The target is a type II toxin-antitoxin system HigB family toxin from bacteria.

Target sequence: MRVIARRTLTQFVESPDGKKGQVALKAALDTWFHEVSKADWKSMSDVRKRYAHASIINAERIVFNIKGNDYRLIVAADFMRSIVWIKWIGTHRDYDRIDAATVEHE

Starting minibinder sequence: QNESNLSEDERESLRKTIRELKKDLRDEIRHGDYSPAQRAYLKSVLEAAEKSGLLKALALLMEAFGFINAAQ

Here is the predicted structure of the unmutated complex.
Amino acid sequence: MRVIARRTLTQFVESPDGKKGQVALKAALDTWFHEVSKADWKSMSDVRKRYAHASIINAERIVFNIKGNDYRLIVAADFMRSIVWIKWIGTHRDYDRIDAATVEHE
Amino acid sequence: QNESNLSEDERESLRKTIRELKKDLRDEIRHGDYSPAQRAYLKSVLEAAEKSGLLKALALLMEAFGFINAAQ
Repeated sequence: MRVIARRTLTQFVESPDGKKGQVALKAALDTWFHEVSKADWKSMSDVRKRYAHASIINAERIVFNIKGNDYRLIVAADFMRSIVWIKWIGTHRDYDRIDAATVEHE
Repeated sequence: QNESNLSEDERESLRKTIRELKKDLRDEIRHGDYSPAQRAYLKSVLEAAEKSGLLKALALLMEAFGFINAAQ
């Protein structure tokens, strides 16, 4: 998959909430990024084979747990074009305040 | 691939995807930490995509983000 944009992850790691996760958050995001970049997902079934605990929100939106349950990463997948759009990243607490189906990154 | 084989819905979906990729590539060129040569390469790909048909523009933009992801 082509992940767009990695800079959104890098910026979050440098943010106040990301800095609380320190090296462990960065390592978890780098692992996720490398795994997804190498993956050739054709459907949500393929996503769930690798990420059994991912929440499927709708036909395109997926929520991943990052660094255990501390962080949430929301993406939109385009399986036909092999694109994963990063839509939102934040703490599990902030996740309760957003709409995973509609949120857009800055 | 021949764009005339695409349905109107497929063409519109592809145009939307290309607009989003171009937007993100422009943001990356503006804000990313690149050497002058790397930035010039990304600008040249964006220009080529703007002059191309839908399928070639998509391929060029996907290549650009392949480069961006490998450079980080």

None of these binders was made or assayed, so every structure and every effect on binding described here is a prediction.

The first candidate put arginine in place of Met62 and glutamate in place of Phe65, both on the binder's third helix. Predicted binding was greatly reduced. In the starting design, Met62 lay against the target's Arg2 and Ile83 and hydrogen-bonded to Arg2 through its backbone, while Phe65 rested on the target's Arg2 and Ile4. The variant had no reliable docked position. Two charged side chains were probably poor replacements for this nonpolar packing, even with a target arginine near the new glutamate.

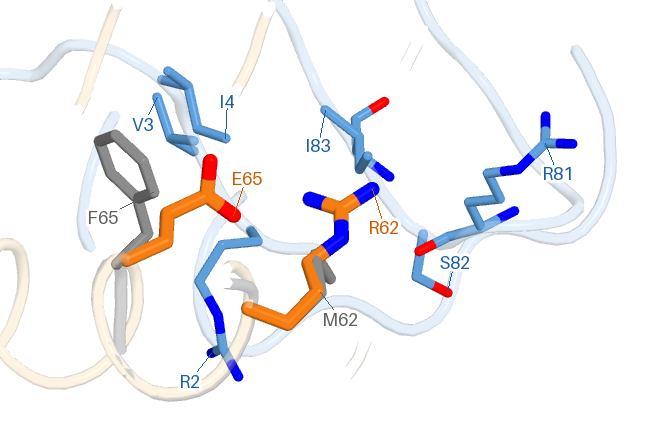
Arginine in place of Met62 and glutamate in place of Phe65, overlaid on the earlier design's pose, with old side chains gray, new ones orange, and target residues including Arg2, Ile4 and Ile83 blue. Dashes in these pictures mark polar contacts in a single prediction; some don't hold up in repeat predictions, and the text doesn't count them.

With valine in place of Leu14 on the first helix and phenylalanine in place of Gln72 at the binder's C-terminus, predicted binding was essentially unchanged. Leu14 had leaned on the target's Arg81, which the shorter valine only grazed. Phe72 kept the glutamine's packing against the target's Arg6 and also reached Thr10 and Phe33, but the backbone hydrogen bonds from binder positions 69 and 72 to Arg6 disappeared. Gains and losses may have cancelled, and neither substitution was kept.

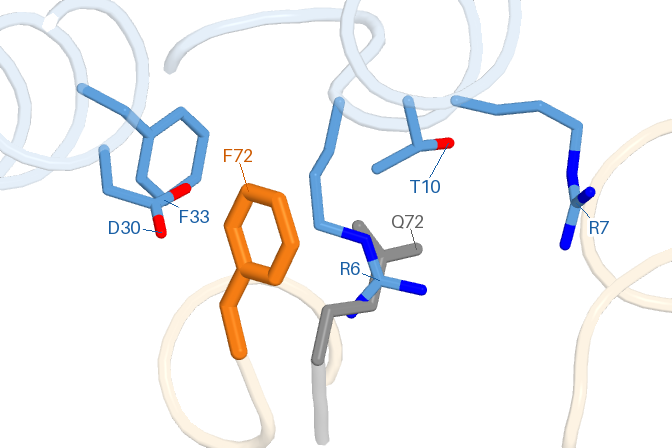
Phenylalanine in place of Gln72, with the target's Arg6, Thr10 and Phe33.

Tyrosine in place of Met62, together with leucine in place of Phe65, gave much lower predicted affinity. No dependable pose emerged to show what became of the packing on the target's Arg2, Ile4 and Ile83. Neither new residue is charged, which suggests that shape matters here too: tyrosine is bulkier and stiffer than methionine, and leucine lacks phenylalanine's flat face.

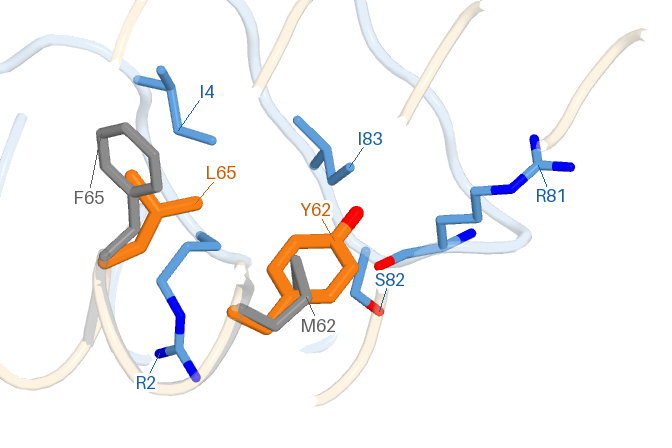
Tyrosine in place of Met62 and leucine in place of Phe65, overlaid on the earlier pose beside the target's Arg2, Ile4 and Ile83.

The next candidate had aspartate in place of Asn69, on the third helix, and its predicted binding was reduced. Asn69 had hydrogen-bonded to the backbone of the target's Val3, used its own backbone to bond to Arg6, and sat against Phe33. Aspartate is nearly the same size but has no amide NH2 to donate a hydrogen bond. Losing the link to Val3 is a plausible cause, though the variant's placement was too uncertain to confirm it.

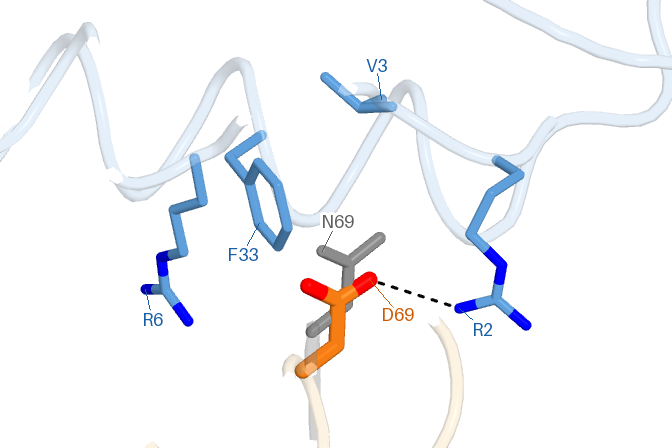
Aspartate in place of Asn69, with the target's Val3, Arg6 and Phe33.

Putting tyrosine in place of Thr17 and glutamine in place of Leu58 lowered predicted affinity sharply. The original residues met the target's Arg81 from the first and third helices respectively, and the variant could not be placed with confidence. An arginine has a hydrocarbon stem that neighbors can pack against, and either added bulk or added polarity might have disturbed that fit.

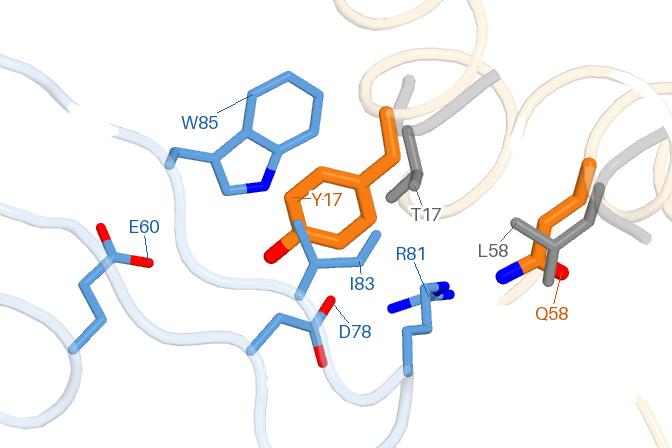
Tyrosine in place of Thr17 and glutamine in place of Leu58, near the target's Asp78, Arg81 and Trp85.

Tyrosine in place of Thr17 was then tried alone, and predicted binding was again greatly reduced. The threonine's contact with the target's Arg81 gave way to an ill-defined complex. Tyrosine was therefore enough to do the damage, perhaps because its ring was too large for the space, and the effect of glutamine at binder position 58 remained unknown.

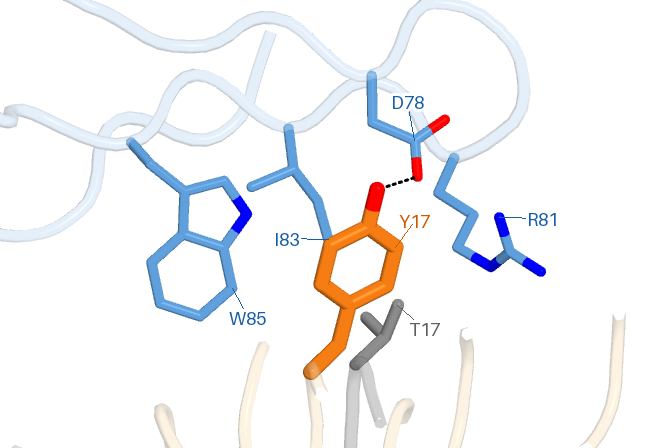
Tyrosine in place of Thr17, with the target's Asp78, Arg81, Ile83 and Trp85.

A candidate carrying valine in place of Leu21 and glutamate in place of Asn69 came out with far lower predicted affinity. Leu21, on the first helix, had been in contact with the target's Trp85, and Asn69 had supplied the bond to the target's Val3 backbone. Valine has less reach, and a glutamate side chain cannot donate that bond, so either could have contributed. There was no trustworthy pose to inspect.

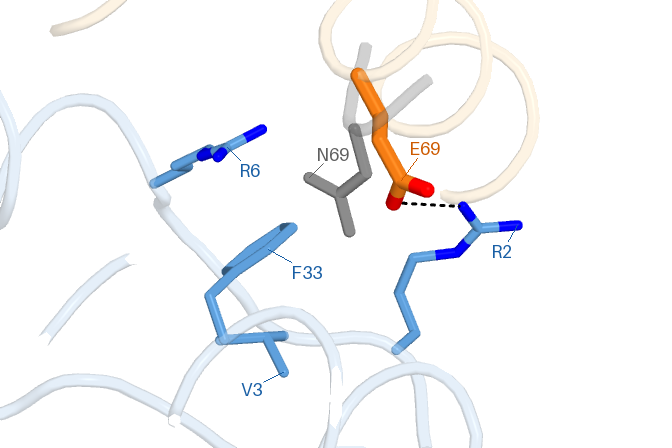
Glutamate in place of Asn69, with the target's Arg2, Val3, Arg6 and Phe33.

Aspartate in place of Glu28 was paired with serine in place of Asn69, and predicted binding fell steeply. Glu28, on the first helix, had formed a salt bridge with the target's Arg7. Both substitutions shortened a polar side chain, which may have left the target's Arg7 and Val3 out of reach, but the new contacts could not be established.

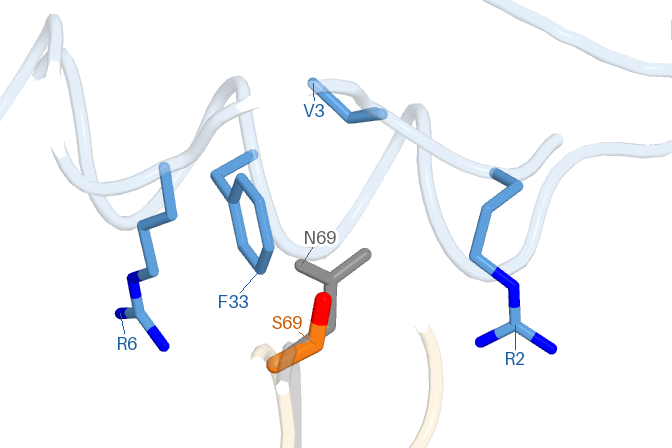
Serine in place of Asn69, with the target's Val3, Arg6 and Phe33.

With glutamine in place of Asp27 and leucine in place of Phe65, predicted affinity was much lower. The variant found no well-defined position on the target. Asp27, on the first helix, had only brushed the target's Arg7, whereas Phe65 had been seated on Arg2 and Ile4, so loss of the ring was the likelier cause. The starting design remained the current lead.

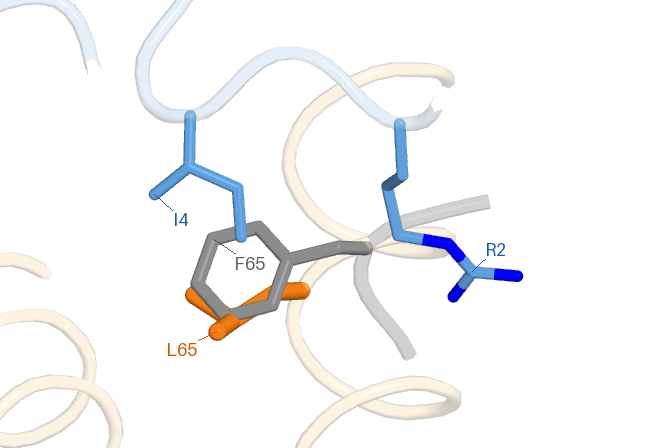
Leucine in place of Phe65, with the target's Arg2 and Ile4.

Next came valine in place of Leu58 and alanine in place of Glu63, both on the third helix. Predicted binding was improved. Val58 gave up the leucine's contact with the target's Arg81, and Ala63 just grazed the target's Arg2, where the glutamate had made no lasting contact. These contacts do not explain the gain. Alanine's preference for helices might have helped, but neither substitution was tested alone. Both were carried forward in the current lead.

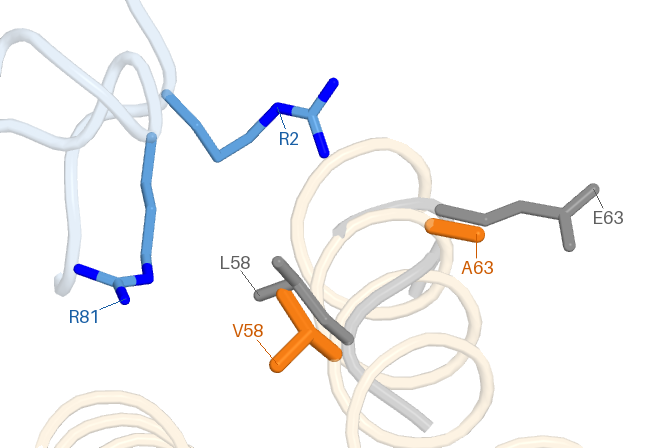
Valine in place of Leu58 and alanine in place of Glu63, with the target's Arg2 and Arg81.

On that background, valine in place of Ala63 and leucine in place of Phe65 reduced predicted binding by a wide margin. The alanine's light touch on the target's Arg2 and the ring's packing on Arg2 and Ile4 were exchanged for an uncertain pose. Valine suits a helix less well than alanine does. However, leucine at position 65 had now fared badly with three different partner substitutions, which pointed toward a need for the phenylalanine.

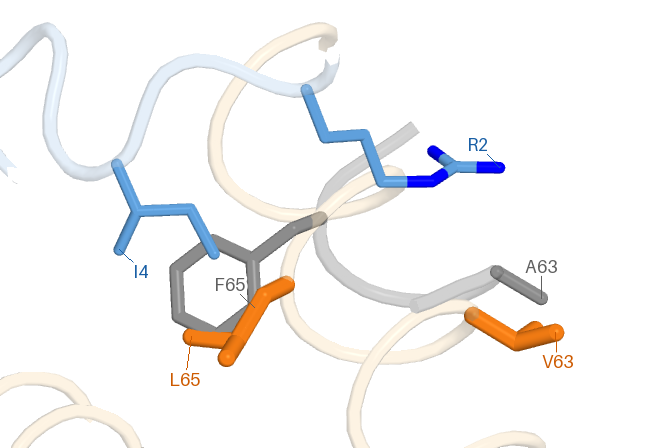
Valine in place of Ala63 and leucine in place of Phe65, with the target's Arg2 and Ile4.

Valine in place of Thr17, combined with phenylalanine in place of Val58, gave higher predicted affinity. Val17 lay against the target's Arg81 as the threonine had, and Phe58 restored a contact with that arginine from the third helix. Valine is about the size of threonine, with a methyl instead of the hydroxyl, and an aromatic ring offers a broad surface to an arginine. The pair probably enclosed Arg81 more snugly, although the credit cannot be divided. This candidate became the current lead.

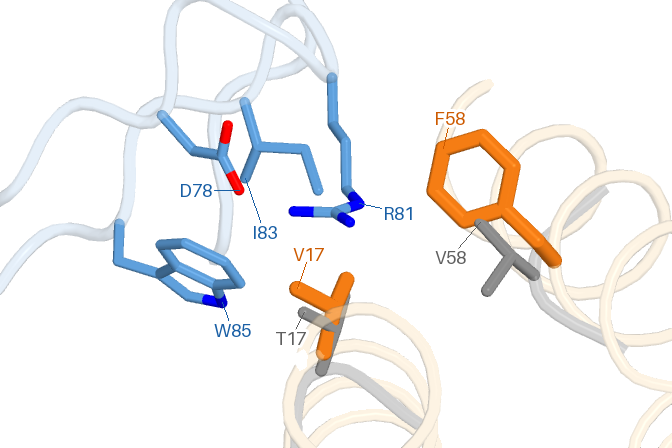
Valine in place of Thr17 and phenylalanine in place of Val58, with the target's Asp78, Arg81, Ile83 and Trp85.

Glutamate in place of Asn69, this time as a single substitution, left predicted binding reduced. Glu69 formed a salt bridge with the target's Arg2, but the asparagine's contacts with Val3, Arg6 and Phe33 were gone, as was the backbone hydrogen bond from the binder's Met62 to Arg2. The new charge pair apparently did not repay the hydrogen bonds and packing it displaced.

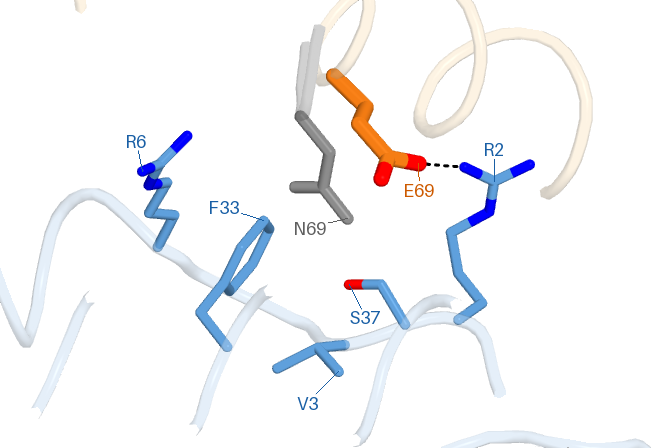
Glutamate in place of Asn69, beside the target's Arg2, Val3, Arg6 and Phe33.

Another candidate put glutamate in place of Leu14 and arginine in place of Val17, and predicted affinity was lower. Both old residues had rested on the target's Arg81. Glu14 now made a salt bridge with it, while Arg17 paired with the target's Glu60 and Asp78 and lay against Asp78, Arg81 and Trp85. The binder's Asp24 also gained a hydrogen bond to Trp85, and its Glu20 lost contact with that ring. Arg17 brought a positive charge close to the target's Arg81, and that repulsion, along with the cost of stripping water from charged groups, may have outweighed the new bonds.

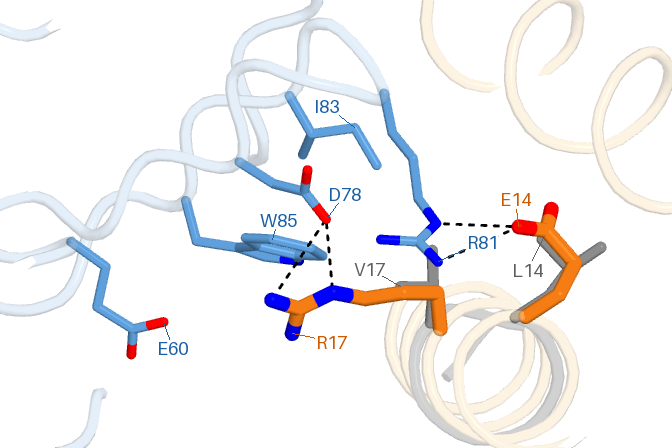
Glutamate in place of Leu14 and arginine in place of Val17, with the target's Glu60, Asp78, Arg81 and Trp85.

With valine in place of Glu20 and phenylalanine in place of Asn69, predicted binding was greatly reduced. Glu20 had lain along the target's Trp85, and the variant gave no convincing complex. A phenylalanine side chain cannot reproduce the asparagine's hydrogen bond to the target's Val3, which fits the earlier results at this position, though valine may have added to the loss.

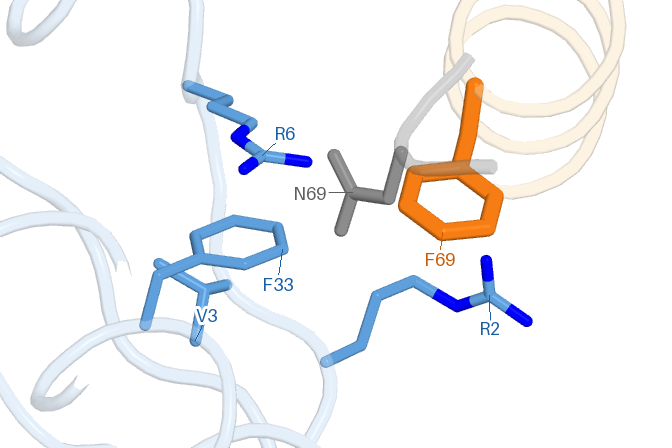
Phenylalanine in place of Asn69, with the target's Val3, Arg6 and Phe33.

Serine in place of Glu20 and tryptophan in place of Asn69 gave far lower predicted affinity. Again the docking was unreliable. Serine offers little surface to the target's Trp85, and tryptophan was probably too bulky for the asparagine's spot beside the target's Val3 and Phe33.

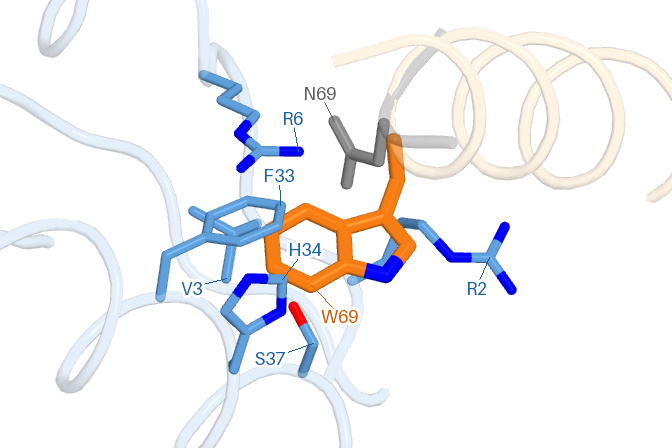
Tryptophan in place of Asn69, overlaid on the earlier pose near the target's Val3, Arg6, Phe33 and His34.

Alanine in place of Asp9, early in the first helix, left predicted binding about the same. Neither residue made a persistent contact with the target, so there was presumably little to gain or lose. The current lead kept its aspartate.

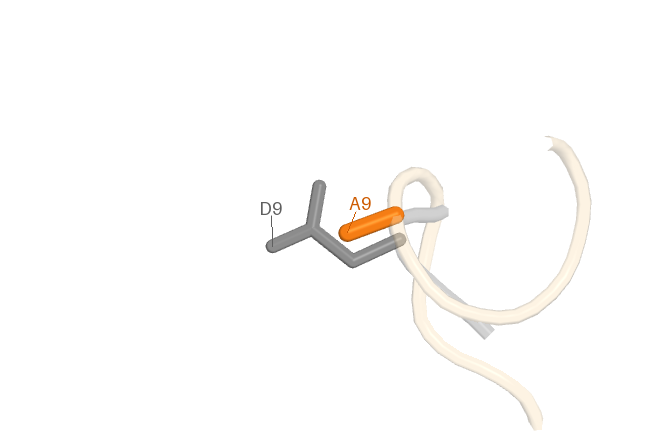
Alanine in place of Asp9, with no target residue near enough to be drawn.

The following candidate had valine in place of Glu28, and predicted affinity dropped heavily. In the current lead, Glu28 both lay against the target's Arg7 and formed a salt bridge with it. The variant had no settled pose, but a short, uncharged valine cannot make that bridge. Together with the earlier aspartate candidate, this suggested that the site needs a negative charge and possibly glutamate's full length.

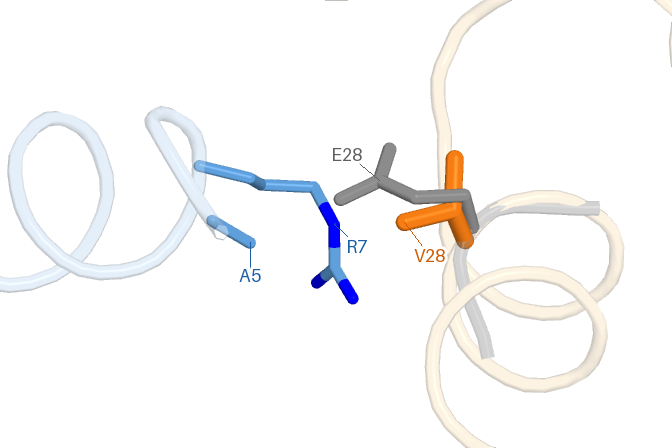
Valine in place of Glu28, overlaid on the earlier pose with the target's Ala5 and Arg7.

Leucine in place of Asp24, on the first helix, improved predicted binding. The aspartate had sat against the target's Ile4, whereas the leucine settled on Trp85, joining the binder's Glu20 and Leu21. A carboxylate is a poor partner for such nonpolar side chains, so the gain plausibly came from replacing it with a hydrocarbon able to cover part of the indole ring. The substitution was kept.

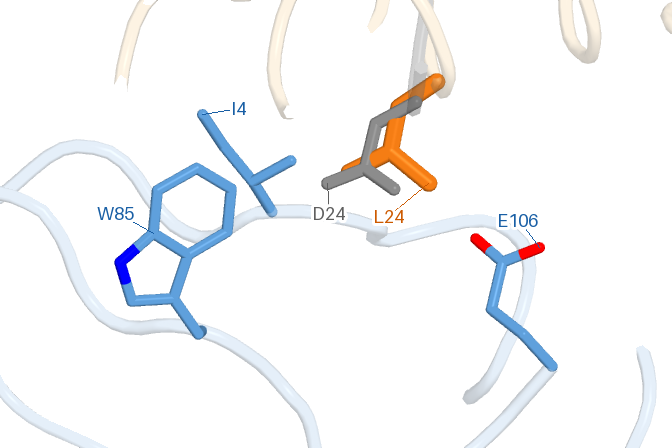
Leucine in place of Asp24, with the target's Ile4, Trp85 and Glu106.

That candidate was the best overall, with a confidently modelled interface and much higher predicted affinity than the start. It carried valine in place of Thr17, leucine in place of Asp24, phenylalanine in place of Leu58 and alanine in place of Glu63.

Final sequence: QNESNLSEDERESLRKVIRELKKLLRDEIRHGDYSPAQRAYLKSVLEAAEKSGLLKAFALLMAAFGFINAAQ

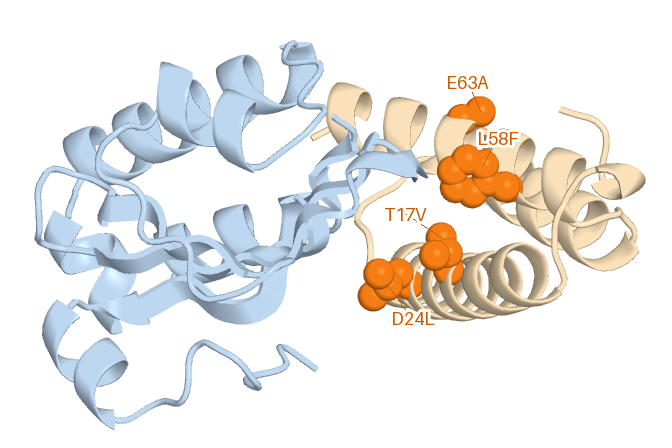
The whole final complex, with the target pale blue, the binder pale orange, and side chains that differ from the start as orange spheres.

The predictions favor a binder that surrounds the target's Arg81 with nonpolar side chains: Leu14, a compact Val17 and an aromatic Phe58, with Ser13 adding a hydrogen bond. They favor covering the target's Trp85 with leucines at binder positions 21 and 24, alongside Glu20. On the third helix, they support keeping the flexible Met62 against the target's Arg2 and Ile83 and the flat Phe65 against Arg2 and Ile4, although neither was changed alone.

The polar residues with the clearest support are the binder's Glu28, paired with the target's Arg7, and Asn69, whose small, neutral amide reaches the target's Val3 backbone. Binder position 9 appears tolerant, and position 72 may be too. The predictions argue against tyrosine at 17, paired charges at 14 and 17, leucine or glutamate at 65, loss of the glutamate at 28, and every replacement tried at 69. Although this face of the target is rich in arginine, no candidate that added an acidic residue improved predicted binding, even when a new salt bridge formed.